Reading the interface of a minibinder against sulfopyruvate decarboxylase

A methionine stands at one end of this site on sulfopyruvate decarboxylase subunit beta from Methanothermobacter thermautotrophicus, where a loop runs into a largely nonpolar helix. A short strand and a second helix make up most of the remaining surface, which faces a helical minibinder of 80 residues. All complexes here are computer models, and the binding outcomes drawn from them are predictions, not measurements.

Target sequence: MMLERIEAIERITGVLEDELVICNLGFPSRELYSIRDSPRHFYMLGSMGMASSIGLGLALSQERRVVVLDGDGSILMNLGGLVTAAAQSPGNLIIVLLDNRCYATTGSQCTYADVIDLGAVAESMGFNVIRFADDLNFEQALAMDGPVFAHVPVKPGNADVPVIDLDAEEIIERFIKEVRGATED

Starting binder: SDGRVRDVVFGMLANNPHLPKFADAFQKLIDAGLSDLDLFLAFLLLYMLAAAKMSDGYPDDDEEVNDKIESIVFYFFLNS

Predicted complex (target, then binder):
């Protein structure tokens, strides 16, 4: 059975320890916040399409693993960013596609196959690709050499979760302190 | 520094029409001699502050932008 996006986020983040998480704006970030909050989480605001490039910049600038929780719309707005990430080949980057296009279709069919296979695209760019089903064991992605592209099909729709009770300054200032503290010991 | 972090930031700026003012701001951060990590974190701070101000109006005042850059540089050097 295909997971709700919030269930996938819970399983992915539930096995992380010190990884940095860049989470796509809107409901994905609200869902992550409602499951668990951490100064290691960067909840995106502003422009769609930025999460994977921000993840790349972090991966290149420090040693901790970076996990990007992204959506198909966001990835499609910045395919060039994926090419750059593949070319730079950081060993500490995992881009997770929470892909609801496979379930946004009529009836029981997935329309993802009728438009574009983003996992195949990422593979052609040079990513190490892993494809998950409803048995999401994210430790498998953590065991792969980066850059990793993890394809996670999810049901369309949003969980009924509140808005994030942090403003932009609180989010970024604690994130900076967490990242610098772990690096600057 | 091998310039890869700078390339990522300038790529993001080129692809986002809401951020064109930050090219000069980011160049000032580069000129300040921050590490790659501090440079990227400073960019993220500018980005998030700009995103927060979109609902309150975007500042057009170059002096206000310059004051923010100086505060950010001071913060990173004071805390390094």
């Amino acid at each position: 059975m295909m997971l709700e996006r919030i269930e996938a986020i819970e399983r992915i983040t539930g096995v992380l320890e010190d990884e940095l998480v860049i989470c796509n704006l809107g409901f994905p970030s609200r869902e992550l916040y409602s499951i668990r909050d951490s100064p290691r989480h960067f909840y995106m605001l502003g422009s769609m399409g930025m999460a994977s490039s921000i993840g790349l910049g972090l991966a290149l600038s420090q040693e901790r693993r970076v996990v990007v929780l992204d959506g198909d719309g966001s990835i499609l707005m910045n395919l060039g960013g994926l090419v750059t990430a593949a070319a730079q080949s950081p060993g500490n980057l995992i881009i997770v596609l929470l892909d609801n296009r496979c379930y946004a279709t009529t009836g029981s069919q997935c329309t993802y196959a009728d438009v574009i296979d983003l996992g195949a695209v990422a593979e052609s760019m040079g990513f190490n690709v892993i494809r998950f089903a409803d048995d999401l064991n994210f430790e498998q992605a953590l065991a792969m050499d980066g850059p990793v592209f993890a394809h996670v099909p999810v049901k369309p729709g949003n969980a009924d979760v509140p808005v994030i009770d942090l403003d932009a300054e609180e989010i970024i200032e604690r994130f900076i302190k967490e990242v610098r503290g772990a690096t600057e010991d | 520094s091998d310039g890869r972090v700078r390339d990522v930031v300038f790529g993001m700026l080129a692809n986002n029409p809401h951020l064109p003012k930050f090219a000069d701001a980011f160049q000032k951060l580069i000129d300040a001699g921050l590490s790659d990590l501090d440079l990227f974190l400073a960019f993220l701070l500018l980005y998030m502050l700009a995103a927060a101000k979109m609902s309150d109006g975007y500042p057009d005042d170059d002096e206000e932008v310059n004051d923010k850059i100086e505060s950010i540089v001071f913060y990173f050097f004071l805390n390094s």

Each candidate is made from the incumbent, the best design so far, and compared with it. Mutations are always in the binder.

Histidine 18, in a loop, only grazes the target's Ser47. Does changing histidine 18 to leucine bring stronger predicted binding than the starting design has?

Result: Yes, stronger binding is predicted, and this candidate becomes the incumbent. Leu18 makes no lasting contact, so its effect is probably indirect. The binder's Asn16 gains a hydrogen bond to target Ser47, and its Leu44 and Tyr47 reach target Phe175 and Ile54, while its fourth helix lets go of target Arg180.

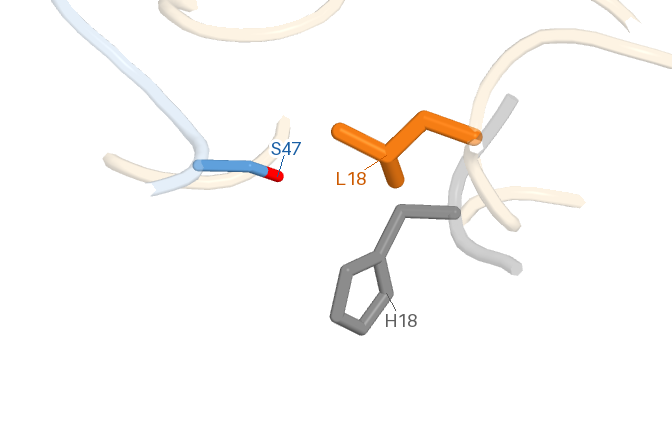
Histidine 18 to leucine, with the old side chain in gray, the new one in orange and the target's Ser47 in blue. The close-ups each come from a single predicted structure, whose polar contacts are dashed; the text follows the consensus of the predictions, so the two can differ.

Phenylalanine 40, in the third helix, lies against target Ile54, Gly57 and Leu58, while phenylalanine 74, in the fourth, has no stable partner on the target. Is a colleague right to expect poorer binding from phenylalanine 40 to methionine with phenylalanine 74 to leucine?

Result: No, the candidate is predicted to bind more strongly, and both mutations carry forward. Met40 keeps the same partners, and the binder's Phe43 and Leu44 now reach target Met50 and Leu58. A flexible chain may let the helices settle together better than a ring does, though either mutation could be responsible.

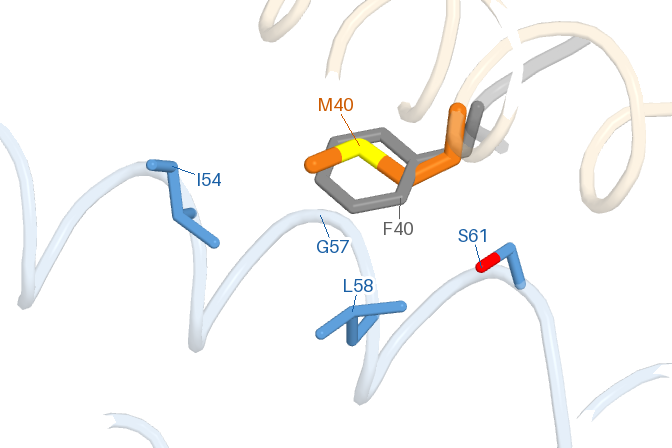
Phenylalanine 40 to methionine, with target Ile54, Gly57, Leu58 and Ser61.

Further along the third helix, leucine 45 touches target Ile172, and alanine 51 touches the target's own Leu45. After leucine 45 to tyrosine and alanine 51 to serine, how well does the binder bind?

Result: Probably about as well as before, according to the models, so the incumbent stays. Tyr45 adds target Glu173 and Ile176, hydrogen bonding to the glutamate, and Ser51 keeps its partner. Other binder residues lose touch with target Ile176, Arg180 and Thr183, which may cancel the gain.

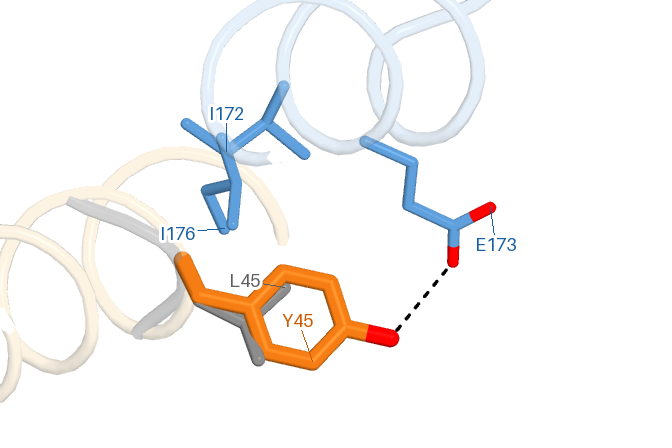
Leucine 45 to tyrosine, with target Ile172, Glu173 and Ile176.

Does alanine 51 to serine alone, beside the target's Leu45, strengthen predicted binding?

Result: No, modelled binding matches that of the incumbent, which remains. Serine rests on the same leucine, suggesting that this spot accepts a small polar group as readily as a methyl.

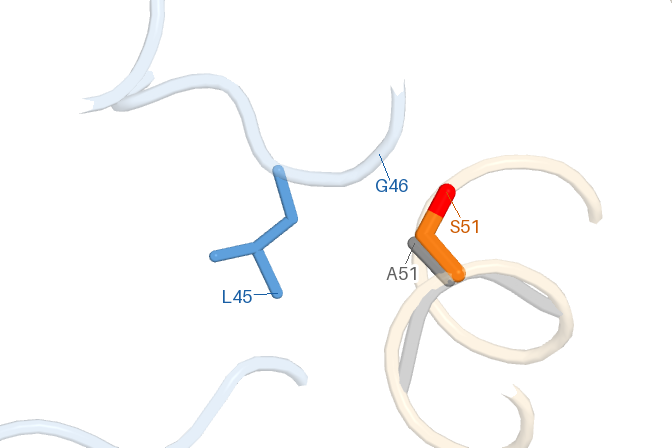
Alanine 51 to serine, with target Leu45 and Gly46.

Leucine 37, early in the third helix, spans target Ser61, Gln62, Val179 and Thr183. A colleague expects leucine 37 to glutamate, paired with leucine 45 to tyrosine beside target Ile172, to weaken binding. Would you agree?

Result: Yes, the prediction sides with the colleague, and the pair is dropped. Glu37 hydrogen bonds to target Thr183 but gives up Ser61 and Gln62, while Tyr45 again bonds to target Glu173. The binder's Phe43, Leu44 and Tyr47 each lose a partner, so the cost may lie in disturbed packing midway along the helix.

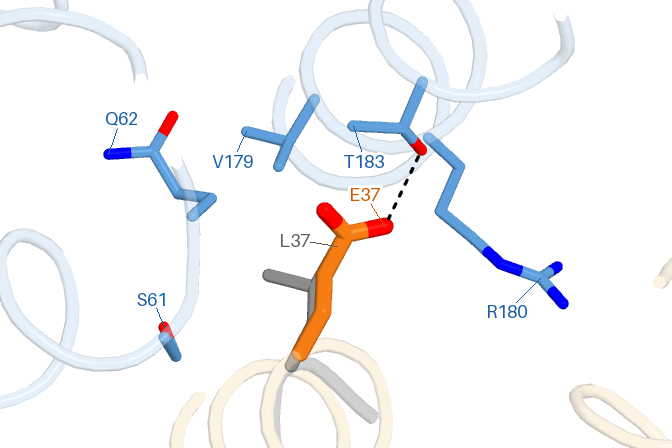
Leucine 37 to glutamate, with target Ser61, Gln62, Val179, Arg180 and Thr183.

Methionine 12, in the first helix, nestles among target Met50, Ser53 and Ile54. How does the binder fare after methionine 12 to tyrosine, together with leucine 45 to phenylalanine next to target Ile172?

Result: It is predicted to bind far less well, and the incumbent holds. Tyr12 leaves the methionine's site for target Gly80, Gly81 and Thr84, forming hydrogen bonds there, while Phe45 covers target Ile172, Glu173 and Ile176. The tyrosine ring may be too bulky for the original niche, but the phenylalanine could share the blame.

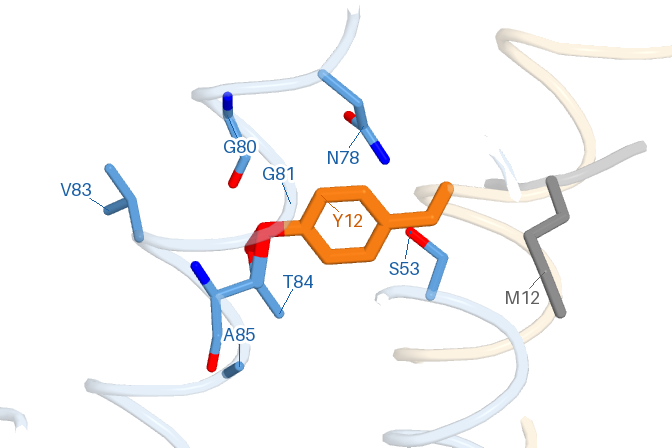
Methionine 12 to tyrosine, with target residues including Ser53, Gly80, Gly81 and Thr84.

Asparagine 16, in a loop, leans on target Met50, and methionine 40 on target Ile54, Gly57 and Leu58. Does asparagine 16 to aspartate with methionine 40 to phenylalanine give stronger predicted binding?

Result: No, computed binding weakens, and neither mutation is kept. Asp16 hydrogen bonds to target Ser47 but leaves Met50. Phe40 adds target Ser61, yet the Phe43 and Leu44 contacts that the binder gained alongside Met40 disappear. This fits a preference for methionine at 40 without proving it.

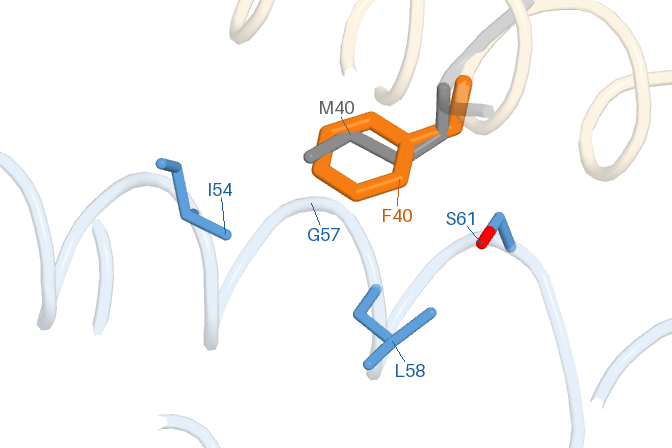
Methionine 40 to phenylalanine, with target Ile54, Gly57, Leu58 and Ser61.

Now combine leucine 37 to glutamate, leucine 45 to tyrosine, alanine 51 to serine and serine 55 to arginine, all in the third helix. The first three start from the contacts already described, while serine 55 has no regular hold on the target. Is a colleague right to expect poorer binding?

Result: No, predicted binding is comparable, and the incumbent is unchanged. Glu37 and Tyr45 again hydrogen bond to target Thr183 and Glu173, and both Ser51 and Arg55 touch target Leu45. Since the mutations at 37 and 45 lose ground as a pair, the other two appear to compensate, perhaps through arginine's long reach.

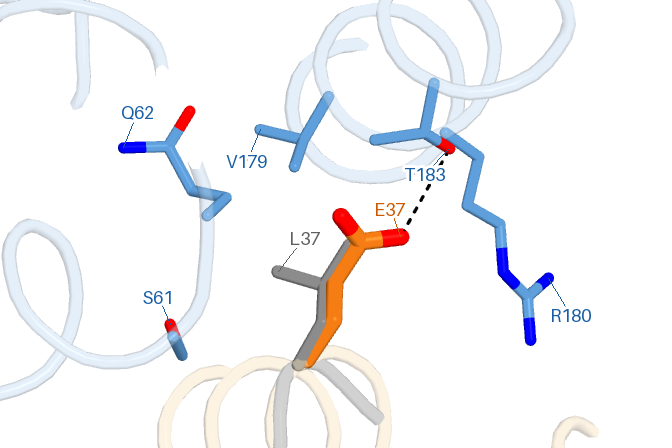
Leucine 37 to glutamate, shown with target Ser61, Gln62, Val179, Arg180 and Thr183.

Tyrosine 47, in the third helix, sits against target Met44, Leu45 and Met50 and hydrogen bonds to the backbone of target Leu45 and Ser47. How well does the binder bind after tyrosine 47 to glutamine, with alanine 51 to histidine beside that same leucine?

Result: Probably much as before, the models suggest, so neither is adopted. Gln47 hydrogen bonds to target Ser47 and the Gly46 backbone, while His51 touches target Leu45 and bonds to its backbone. These polar links may make up for the lost ring.

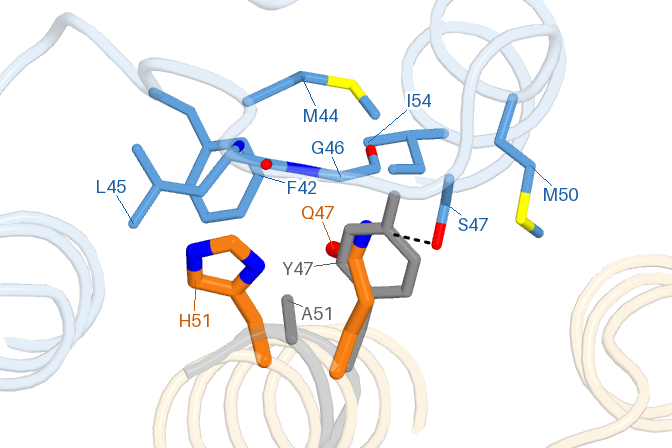
Tyrosine 47 to glutamine and alanine 51 to histidine, with target residues including Met44, Leu45, Gly46, Ser47 and Met50.

Phenylalanine 26, in the second helix, makes no consistent contact with the target. Does phenylalanine 26 to isoleucine, joined by leucine 37 to glutamate, alanine 51 to serine and serine 55 to arginine at their familiar sites, improve predicted binding?

Result: Yes, binding is computed to be stronger, and all four enter the incumbent. Ile26 stays off the interface, Glu37 touches target Val179 and hydrogen bonds to Thr183, and Ser51 and Arg55 meet target Leu45. The binder's Met40 also gains target Ser61. Both ends of the third helix may be better seated, but no single mutation can take the credit.

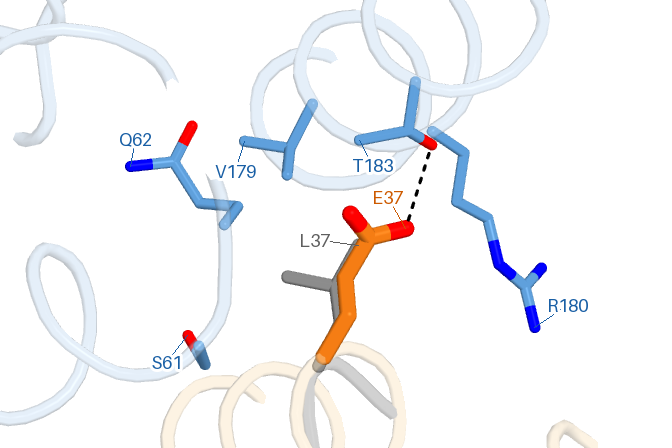
Leucine 37 to glutamate, alongside target Ser61, Gln62, Val179, Arg180 and Thr183.

In this incumbent, leucine 45 still rests on target Ile172. Is it true, as a colleague expects, that leucine 45 to tyrosine alone binds more poorly?

Result: Yes, predicted binding falls, and leucine stays. Tyr45 again adds target Ile176 and a hydrogen bond to Glu173, but the binder's Asn16, Leu44 and Tyr47 lose target Ser47, Phe175 and Met44, respectively. The larger ring may win local contacts at the expense of the wider fit.

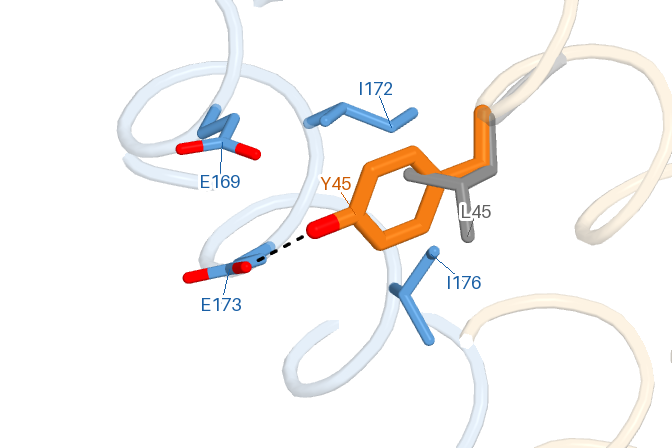
Leucine 45 to tyrosine, with target Glu169, Ile172, Glu173 and Ile176.

Serine 80, at the binder's tail, has no settled contact. How well does the binder bind when serine 80 to asparagine accompanies leucine 45 to tyrosine?

Result: It is expected to bind about as well as the incumbent, which keeps its place. Tyr45 behaves as before, and Asn80 forms a hydrogen bond through backbone with target Arg180. That link may offset the tyrosine's cost, which seems to depend on the surrounding sequence.

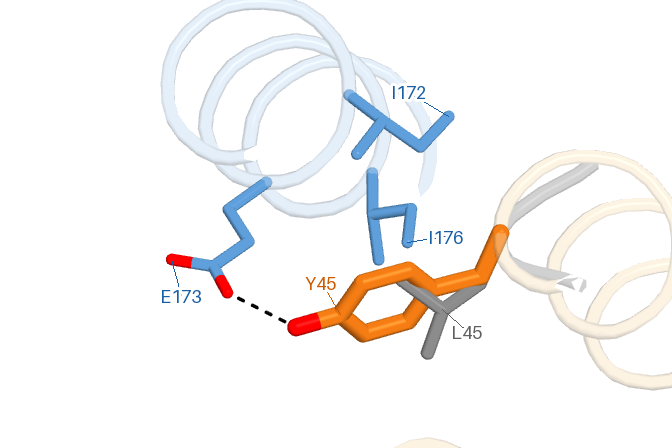
Leucine 45 to tyrosine, shown with target Ile172, Glu173 and Ile176.

Valine 5, in the first helix, touches target Leu60 and Ser61, while tyrosine 47 holds the target's loop along with Met50 and Ile54. Does valine 5 to tyrosine with tyrosine 47 to methionine bring stronger predicted binding?

Result: No, modelled binding weakens greatly, and the candidate is set aside. Met47 retains only target Ile54 and loses the hydrogen bonds to the loop. Tyr5 adds target Gly57, but the binder's Arg4 no longer lies against target Leu60 and Gln88, instead hydrogen bonding to the latter. Crowding at the first helix and release of the loop are both plausible causes.

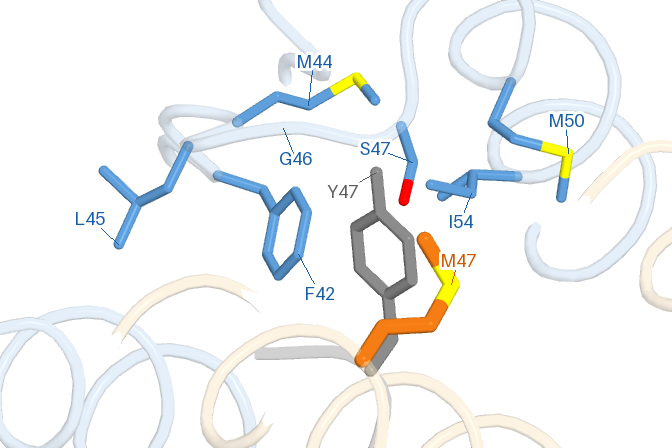
Tyrosine 47 to methionine, with target residues including Met44, Leu45, Ser47, Met50 and Ile54.

Aspartate 36, in the third helix, shares target Ser61 with valine 5. A colleague predicts poorer binding for valine 5 to histidine with aspartate 36 to glutamine. What is your opinion?

Result: The models agree, by a wide margin, and the incumbent stands. Gln36 keeps target Ser61, but His5 holds only Leu60. The binder's Arg4 loses its packing and its Val8 moves from target Leu56 to Thr84, suggesting that a ring at position 5 displaces the first helix.

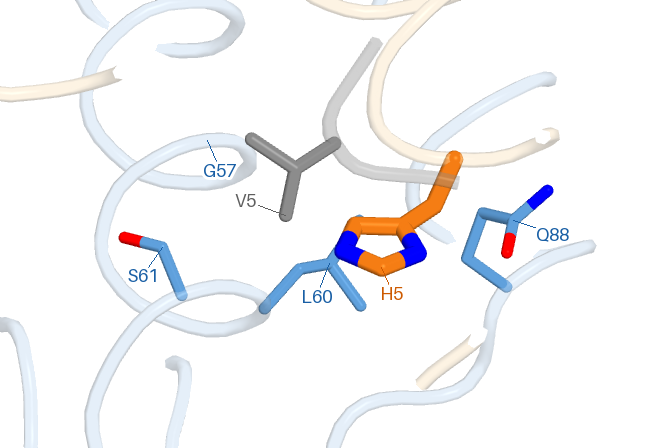
Valine 5 to histidine, with target Gly57, Leu60, Ser61 and Gln88.

Arginine 4 lies along target Leu60 and Gln88, and methionine 40 covers target Ile54, Gly57, Leu58 and Ser61. After arginine 4 to leucine and methionine 40 to tyrosine, how well does the binder bind?

Result: Probably less well, by the prediction, so neither is retained. Leu4 keeps the arginine's partners, while Tyr40 trades packing against target Ile54 for a hydrogen bond to its backbone. The binder's Val8, Asn16 and Asp36 each lose a contact. A ring at 40 may again fit poorly, although removing the arginine could also matter.

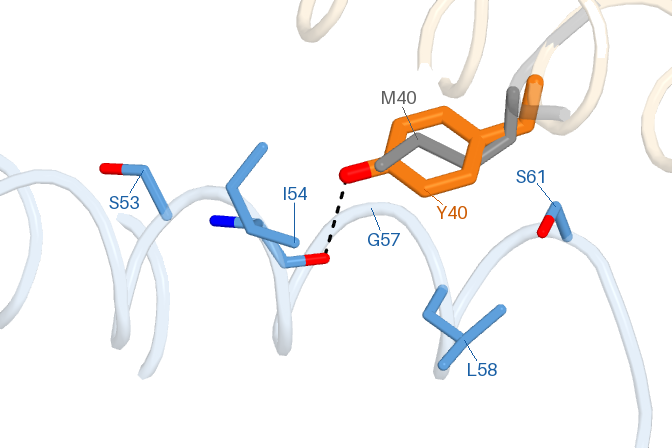
Methionine 40 to tyrosine, with target Ser53, Ile54, Gly57, Leu58 and Ser61.

The best design overall is the tenth candidate, which is predicted to bind far better than the start, with a confidently modelled interface. It differs from the start in carrying Leu18, Ile26, Glu37, Met40, Ser51, Arg55 and Leu74.

Its sequence: SDGRVRDVVFGMLANNPLLPKFADAIQKLIDAGLSDEDLMLAFLLLYMLASAKMRDGYPDDDEEVNDKIESIVLYFFLNS

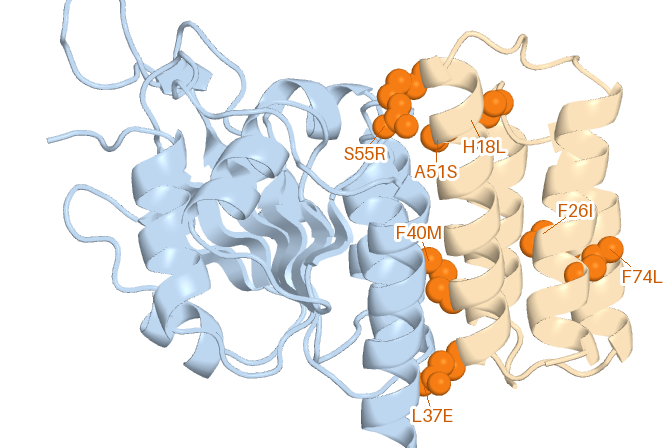
The final complex, with the target in pale blue, the binder in pale orange and side chains that differ from the start as orange spheres.

The predictions favor a binder whose third helix presents a mostly aliphatic face. Its Met40, Leu41, Leu44, Leu45 and Met48 cover the target's nonpolar surface around Phe42, Ile54, Leu58, Ile172 and Phe175. Methionine appears preferable to a ring at 40, and no candidate with a ring at 45 beats its incumbent, despite the added contacts. On the first helix, the models favor a compact Val5 and a flexible Met12. Candidates with rings there fare far worse, though each carries a second mutation.

Around this core, the favored design is more polar. Its Glu37 hydrogen bonds to target Thr183, its Asp38 forms a salt bridge with target Arg180, and its Ser51 and Arg55 rest on target Leu45. Position 47 seems to need a side chain that hydrogen bonds to the target's loop, as tyrosine does, or glutamine when accompanied by His51. Above all, the predictions argue against bulk that adds a local contact while loosening the packing elsewhere.